Researcher: The target is an HTH iclR-type domain-containing protein from Staphylothermus marinus: MNGSKVSVTIDLELLALRLKNKGKKFIKIDELAYELATTPRSAGRILVSLAKLGYVSRWSSRVYLVHGEKL

The starting nanobody, numbered sequentially along its chain, is: QVQLQESGGGTVQPGGSLKLSCSAAPELMSRINSMGWFRQAPGQEREFVAGINIRSGTTYYADSVKGRFTISRDNAMNAVYLQMNSVKAEDTAVYYCAALVIDPSRKYGETETYWGQGTQVTVSS

Here is the predicted structure of the unmutated complex.
């Protein structure tokens, strides 16, 4: 157990709803990593998973479009 | 043949204005979800500037350009424009038009992004 870190499970549907409700139109990998207090690699994996569910679409290597409605 | 064609780049004084244009080939235009602009200064990563959803007209901007830049669309001309006002030295970059294509048959988060060749914008005294 790391003294300054904990492991969490991310609810992708709740995360997507939060991004939509905040009026987020796009999200960058580094911004998501900062918001979730995690690494860019982990944030990228989260964004890939959100994209597979239709909540975001990859626009460039580091930028994802946030959909107002699930694809 | 090029899929996206930019124009309008050049040199502009700080506080000035410049308008960039990007036209999409007609066969690409029917597949586009969103169009927008990215920019890249030397030694920097390509950064998002502004975008517009082609169907809804919803616009979105990076924080660094909000209130100074306006993205718009001309459906008749298959084109998008970036009106750059109150330009700053930090806006100096190569500006790339980008088109996001989302194929509904490719359900698993796959997209295709088309890029223009870029147009130089230089803000200098």
């Amino acid at each position: 157990m790391n003294g300054s870190k904990v492991s969490v499970t991310i609810d992708l549907e709740l995360l997507a709803l939060r991004l939509k409700n905040k009026g987020k139109k796009f999200i960058k990998i580094d911004e998501l990593a900062y918001e979730l207090a995690t690494t860019p690699r982990s944030a990228g994996r989260i964004l890939v998973s959100l994209a597979k569910l239709g909540y975001v679409s990859r626009w460039s290597s580091r930028v994802y479009l946030v959909h107002g409605e699930k694809l | 043949q090029v899929q996206l064609q930019e124009s309008g780049g050049g040199t502009v004084q700080p506080g000035g204005s410049l308008k960039l244009s990007c036209s999409a080939a007609p066969e690409l235009m029917s597949r586009i979800n969103s169009m927008g602009w990215f920019r890249q200064a030397p030694g920097q990563e390509r950064e998002f500037v502004a975008g517009i959803n082609i169907r809804s007209g919803t616009t979105y901007y990076a924080d660094s350009v909000k209130g100074r830049f306006t993205i718009s669309r001309d459906n008749a001309m298959n084109a998008v424009y970036l009106q750059m006002n109150s330009v700053k030295a930090e806006d100096t970059a190569v500006y790339y038009c980008a088109a996001l294509v989302i194929d509904p048959s490719r359900k698993y988060g796959e997209t295709e992004t088309y890029w223009g060749q870029g147009t130089q914008v230089t803000v200098s005294s």

Modeller: All the structures and binding effects we discuss are computed predictions, not measurements.

Researcher: What happens when the nanobody takes Tyr60→Phe and Leu100→Ser?

Modeller: The modelled interface deteriorates. In the template, our best design so far, Tyr60 in CDR2 rests against target Lys25 and Leu65, and Leu100 in CDR3 against target Trp59 and Leu65. The mutant has no reliable pose, so its contacts are unknown. Losing either the hydroxyl or leucine's hydrophobic surface could be responsible.

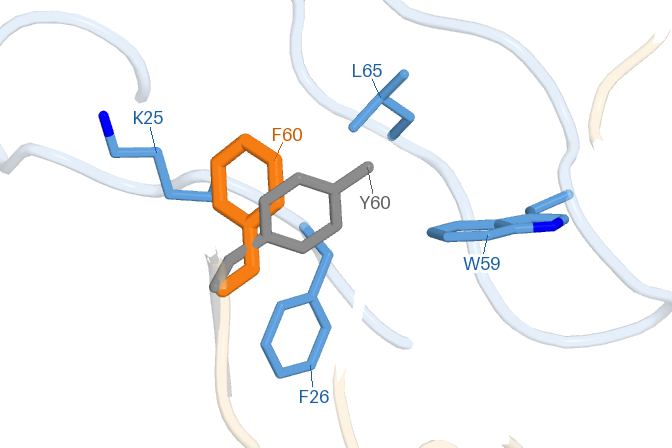
Tyr60→Phe near target Lys25 and Leu65, with the old side chain gray, the new one orange and target residues blue. These views use one predicted model apiece and draw its polar contacts as dashes; some don't hold up in repeat predictions, and the text doesn't count them.

Researcher: What about Ser34→Arg with Thr111→Ser?

Modeller: That pair is predicted to be strongly deleterious. Ser34 in CDR1 lies against target Trp59, while Thr111 in CDR3 contacts target Ser57 and hydrogen-bonds to the target's Arg58 backbone. The mutant cannot be placed confidently. Serine keeps a hydroxyl, so I suspect the long, charged arginine more.

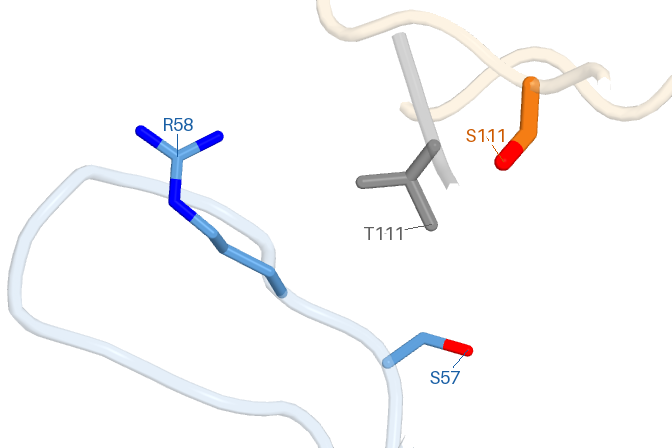
Thr111→Ser beside target Ser57 and Arg58.

Researcher: And Ile102→Leu with Lys107→Asp, both in CDR3?

Modeller: The modelled interface deteriorates sharply. Ile102 sits against target Ser57 and Leu71, whereas Lys107 only grazes target Lys52. Aspartate might seem a good partner for that lysine, but no dependable pose emerges. Either leucine's different branching or the charge reversal may unsettle the loop.

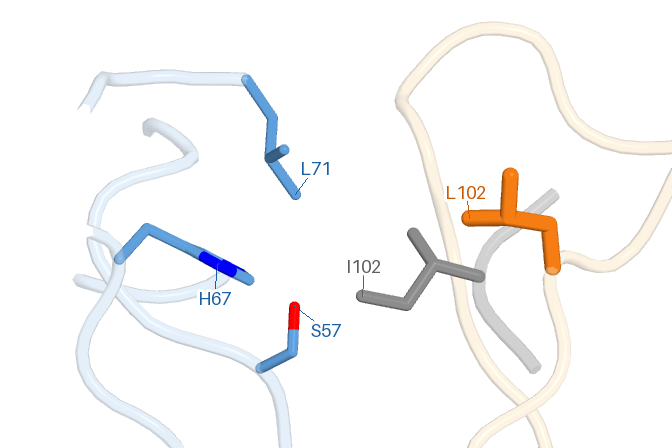
Ile102→Leu near target Ser57, His67 and Leu71.

Researcher: How does Tyr108→His fare with Thr111→Ile?

Modeller: They are predicted to be highly deleterious, leaving the binding pose uncertain. Tyr108 in CDR3 only brushes the target's helical Ala51 and Lys52. Isoleucine resembles threonine in shape but lacks its hydroxyl, which may matter beside the target's Arg58 backbone.

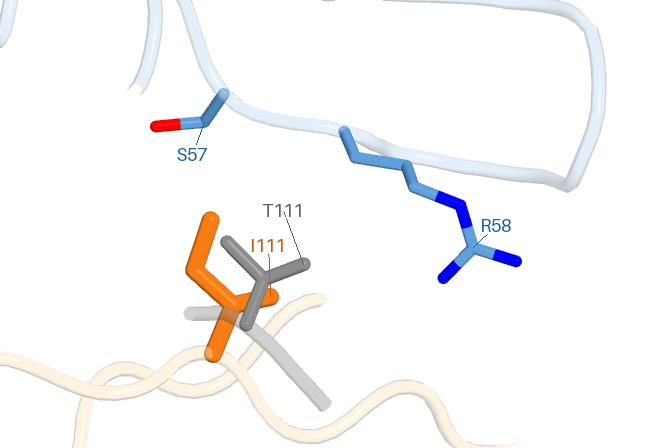
Thr111→Ile beside target Ser57 and Arg58.

Researcher: Suppose we combine Leu100→Tyr and Thr111→Asn.

Modeller: The modelled interface deteriorates greatly, and the mutant finds no convincing placement. Tyrosine may be too bulky where leucine meets target Trp59 and Leu65. Asparagine is polar, but its amide reaches farther than threonine's hydroxyl and may not suit the target's Arg58 backbone.

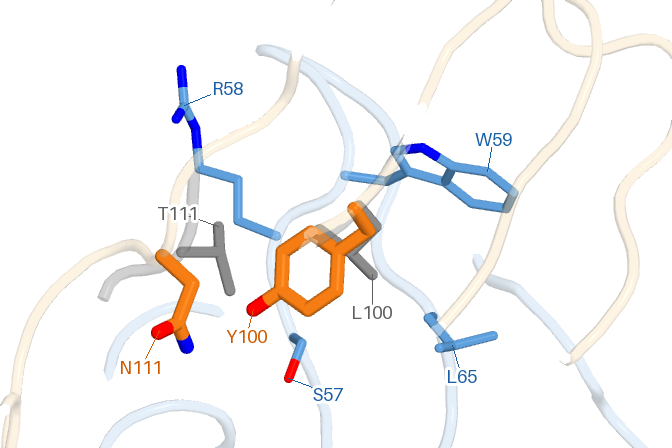
Leu100→Tyr and Thr111→Asn near target Ser57, Arg58, Trp59 and Leu65.

Researcher: What do Gly36→Gln and Thr111→Trp do?

Modeller: Together they are predicted to be severely deleterious. Gly36 in CDR1 lightly touches target Trp59, and Thr111 lies close against a target strand. Both substitutions add considerable volume, so crowding is plausible, though there is no trustworthy pose to confirm it.

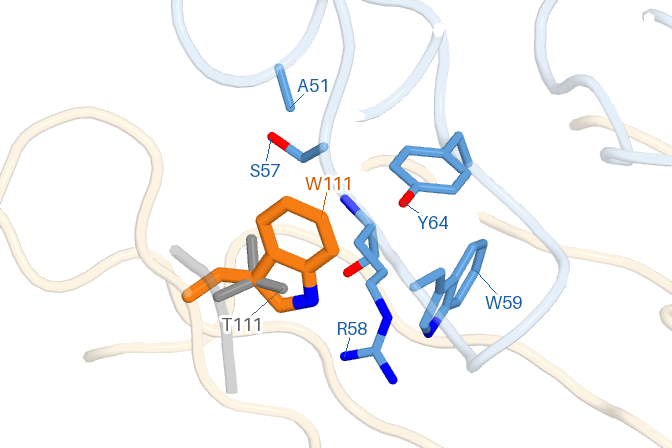
Thr111→Trp near target Ser57, Arg58 and Trp59.

Researcher: What about Asn33→Asp and Tyr108→Gly?

Modeller: The modelled interface deteriorates, and the pose becomes unreliable. Asn33 in CDR1 makes only glancing contact with target Leu65, as Tyr108 does with target Ala51 and Lys52. Such light contacts explain little, although glycine might make CDR3 too flexible.

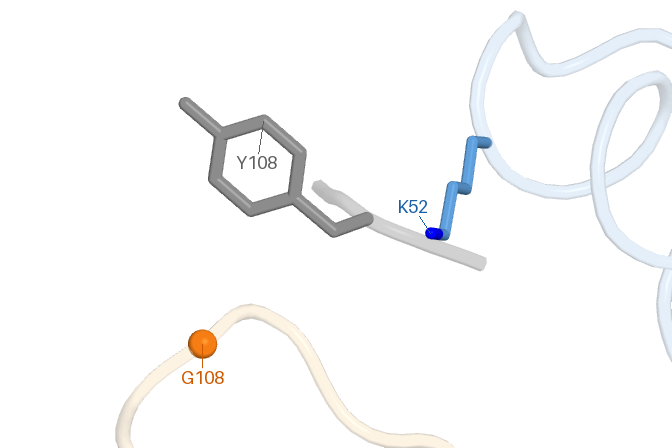
Tyr108→Gly near target Lys52.

Researcher: And Met35→Val with Leu100→Ala?

Modeller: The combination is predicted to be strongly deleterious, with no credible docking. Met35 in CDR1 hardly reaches target Trp59, but Leu100 covers both that ring and target Leu65. Alanine probably leaves a gap, and shortening Met35 could also disturb the nanobody's own packing.

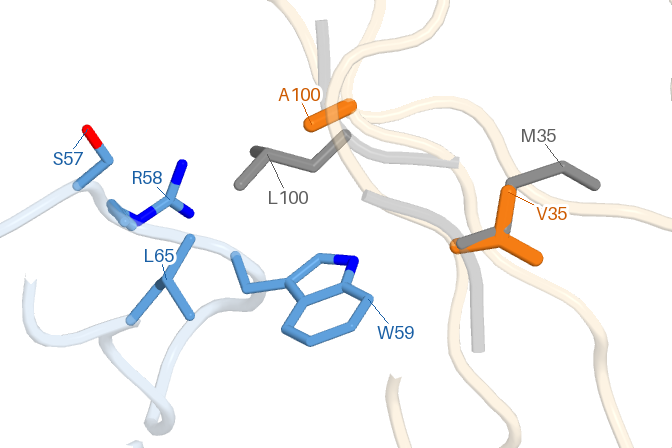
Leu100→Ala and Met35→Val near target Trp59 and Leu65.

Researcher: How about Met35→Phe with Gly36→Ser?

Modeller: Here the modelled interface deteriorates markedly. Both original residues skim target Trp59, and the mutant's position is unresolved. Glycine may leave room that the indole ring needs, or phenylalanine may fit the nanobody poorly; this pair cannot separate the two.

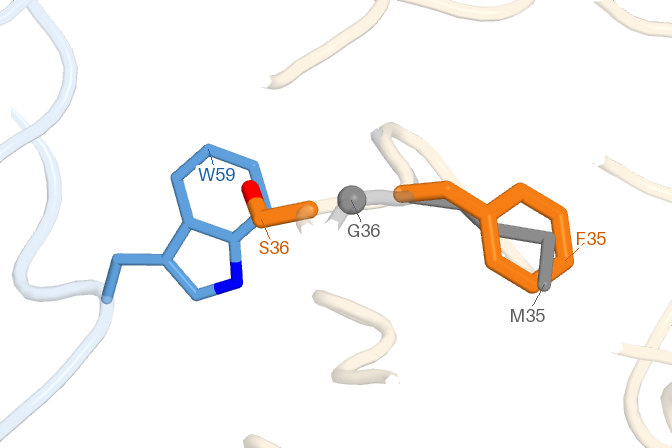
Gly36→Ser and Met35→Phe beside target Trp59.

Researcher: What comes of Ser34→Val and Gly36→Leu?

Modeller: A large deterioration in the modelled interface. Ser34 and Gly36 both border target Trp59, and hydrophobic replacements might look attractive there, yet no confident pose results. Every mutant that enlarges Gly36 fares badly, which suggests limited space, although each carries another substitution.

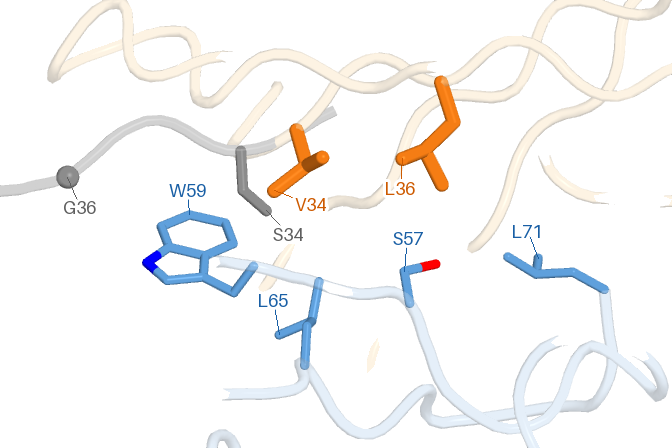
Ser34→Val and Gly36→Leu near target Trp59 and Leu65.

Researcher: What about Tyr108→Pro with Thr111→Ser?

Modeller: The modelled interface improves, and this mutant becomes the template. Pro108 brushes target Ala51 and Lys52 just as tyrosine does. Ser111 keeps the hydrogen bond to the target's Arg58 backbone but gives up the packing against target Ser57. These contacts don't explain the gain; perhaps proline stiffens CDR3 in a useful shape. Serine's acceptability here also points toward Arg34 as the trouble in the earlier pairing.

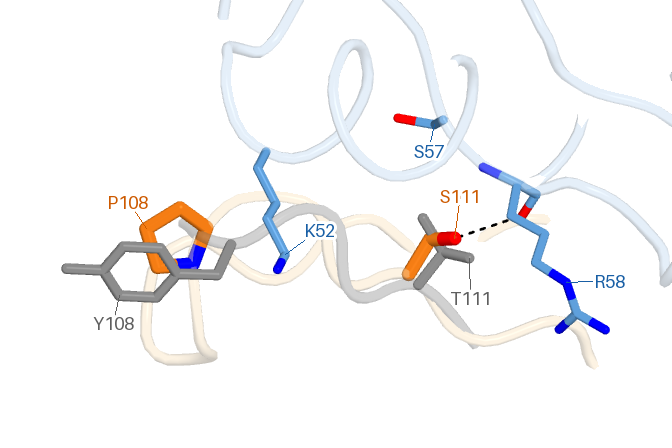
Tyr108→Pro and Thr111→Ser near target Lys52, Ser57 and Arg58.

Researcher: On that template, what do Leu100→Ile and Thr113→Gly do?

Modeller: They are predicted to be very deleterious, and the pose is no longer dependable. Thr113 in CDR3 lies against target Trp59 and hydrogen-bonds to its backbone. Glycine removes that side chain and loosens the loop, while isoleucine's earlier branching may fit less well against target Trp59 and Leu65.

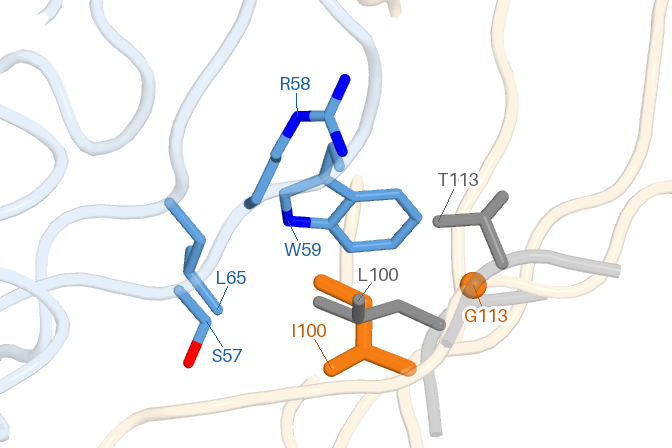
Leu100→Ile and Thr113→Gly near target Trp59 and Leu65.

Researcher: And Ser34→Asn with Leu100→His?

Modeller: The modelled interface deteriorates steeply. Both positions contact target Trp59 in the template, but the mutant has no well-defined placement. Histidine puts a polar ring where leucine offers a hydrophobic surface, a plausible cause, though asparagine may contribute.

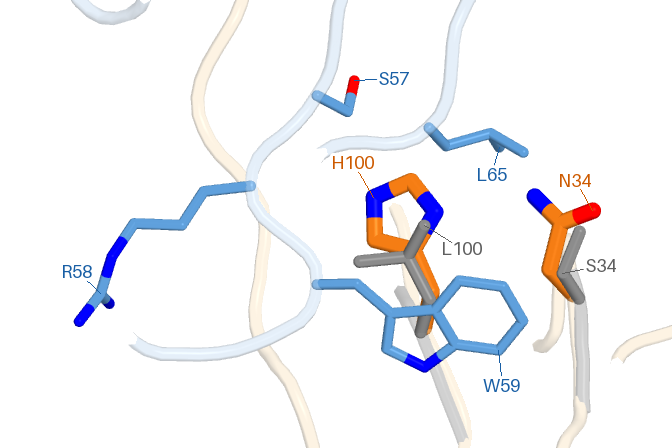
Leu100→His and Ser34→Asn near target Trp59 and Leu65.

Researcher: What happens with Gly51→Tyr and Leu100→Phe?

Modeller: This mutant is predicted to be strongly deleterious. Gly51 in CDR2 just reaches target Trp59, which Leu100 contacts more fully. Adding aromatic rings at both positions may overfill the space around that tryptophan, but the pose is too uncertain to tell.

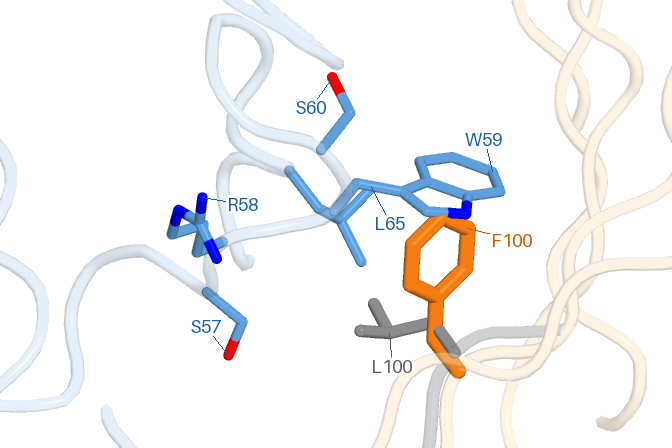
Leu100→Phe near target Trp59 and Leu65.

Researcher: How do Ile32→Ala and Gly109→Tyr fare?

Modeller: They are predicted to be beneficial, and both enter the template. Position 32 in CDR1 has no persistent target contact before or after. In CDR3, Gly109 only skims target Ala51 and Lys52, whereas Tyr109 lies against target Leu53, Gly54 and Leu71. It hydrogen-bonds to the target's Leu71 backbone, and its own backbone bonds to that of target Lys52. Pro108 now also settles against that lysine. Tyrosine, offering both a broad ring and a hydroxyl, is the likelier contributor, although it is not tested alone.

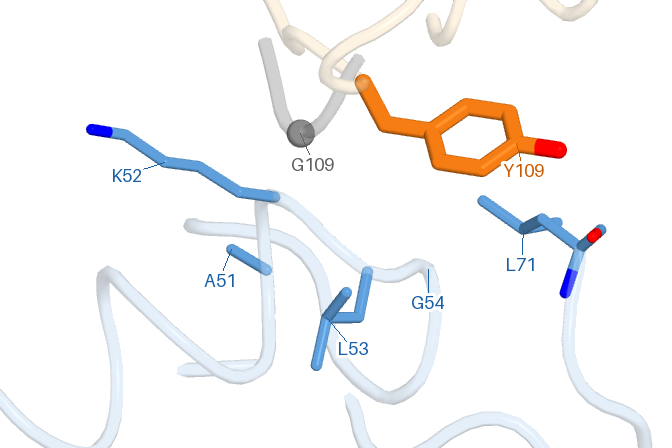
Gly109→Tyr among target Ala51, Lys52, Leu53, Gly54 and Leu71.

Researcher: What about Leu100→Phe with Tyr109→Leu?

Modeller: The modelled interface deteriorates badly, with no reliable pose. Leucine lacks the ring and hydroxyl that Tyr109 presents to the target around Gly54 and Leu71. Phe100 also appears in an earlier unfavorable mutant, so crowding at target Trp59 is another candidate.

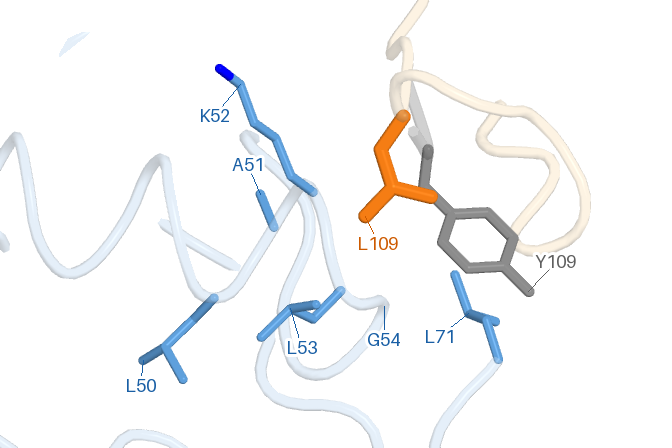
Tyr109→Leu near target Lys52, Leu53, Gly54 and Leu71.

Researcher: And Pro108→Arg with Tyr109→Phe?

Modeller: These are predicted to be highly deleterious, and the docking becomes doubtful. Phenylalanine keeps the ring but loses the hydroxyl that probably bonds to the target's Leu71 backbone. Arginine removes proline's rigidity and brings positive charge near target Lys52. Either could account for the loss.

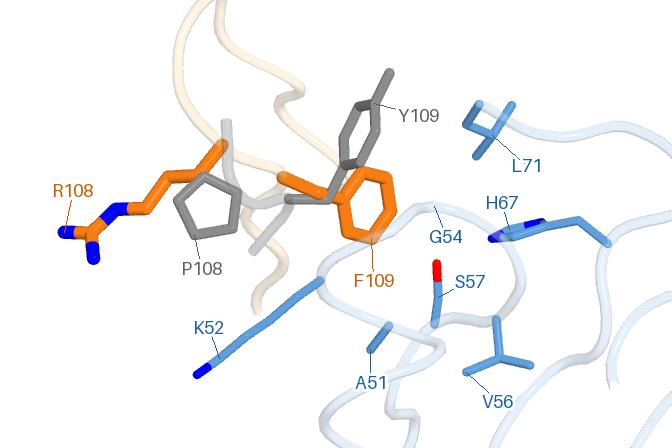
Tyr109→Phe and Pro108→Arg near target Lys52, Gly54 and Leu71.

Researcher: What do Ser34→Asp and Glu110→Ser do?

Modeller: The modelled interface improves, so the template takes both. Asp34 keeps serine's contact with target Trp59 and also reaches target Leu65, while the nanobody's Tyr60 gains a hydrogen bond to that tryptophan. Position 110 in CDR3 makes no lasting target contact either way. Aspartate may fill the site better, but the similarly sized asparagine appears in an unfavorable mutant, so charge or the accompanying substitutions may matter too.

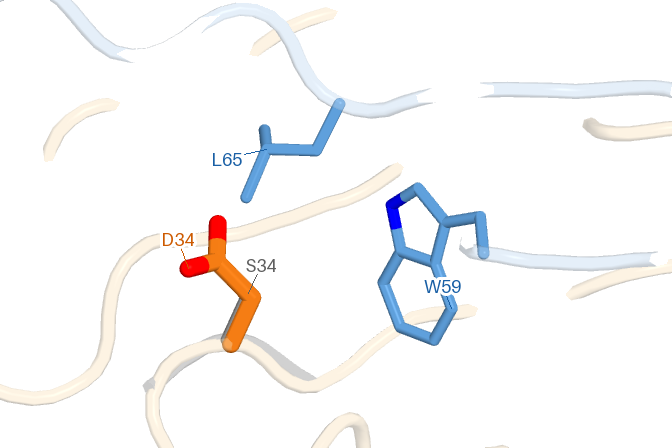
Ser34→Asp beside target Trp59 and Leu65.

Researcher: How about Ile102→Asp with Ser111→Arg?

Modeller: The modelled interface deteriorates substantially. Asp102 loses isoleucine's contacts with target Ser57 and Leu71. Arg111 hydrogen-bonds to target Ser57 and His67 and leans on target Leu71, but gives up the bond to the target's Arg58 backbone. Pro108's packing and Tyr109's backbone bond with target Lys52 also disappear. CDR3 apparently shifts, and the new contacts fail to compensate.

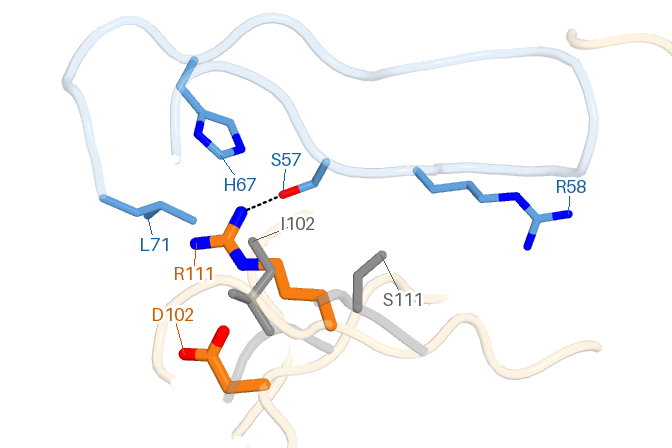
Ser111→Arg and Ile102→Asp near target Ser57, Arg58, His67 and Leu71.

Researcher: Which design is best overall?

Modeller: The template carrying Ile32→Ala, Ser34→Asp, Tyr108→Pro, Gly109→Tyr, Glu110→Ser and Thr111→Ser. Its interface is confidently predicted and ranks far above the starting one. Its sequence is: QVQLQESGGGTVQPGGSLKLSCSAAPELMSRANDMGWFRQAPGQEREFVAGINIRSGTTYYADSVKGRFTISRDNAMNAVYLQMNSVKAEDTAVYYCAALVIDPSRKPYSSETYWGQGTQVTVSS

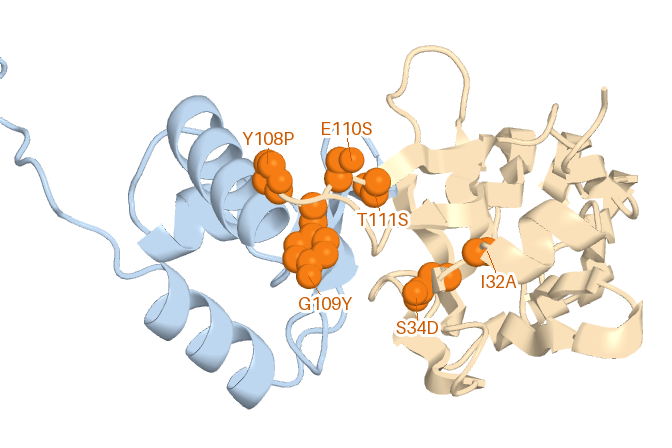
The whole final complex, target pale blue and nanobody pale orange, with side chains that differ from the start as orange spheres.

Researcher: What does this target want from a binder?

Modeller: The predictions favor a close fit around target Trp59 and its neighboring strand residues. The nanobody's Leu100 and Asp34 cover target Trp59 and Leu65, with Tyr60 supplying an aromatic ring and a hydrogen bond. In the framework, left unvaried here, Phe38, Phe48 and Trp115 add aromatic packing, and Glu45 forms a salt bridge with target Arg62.

In CDR3, they favor small hydroxyl-bearing residues at 111 and 113 for the target's Arg58 and Trp59 backbone, hydrophobic Ile102 against target Leu71, and Pro108 with Tyr109 to engage the target from Lys52 to Gly54.

They argue against replacing Leu100, enlarging Gly36 or Gly51, putting bulk at 111 or charge at 102, and removing Tyr109's ring or hydroxyl. Because the substitutions all come in pairs, each single-position preference remains an inference.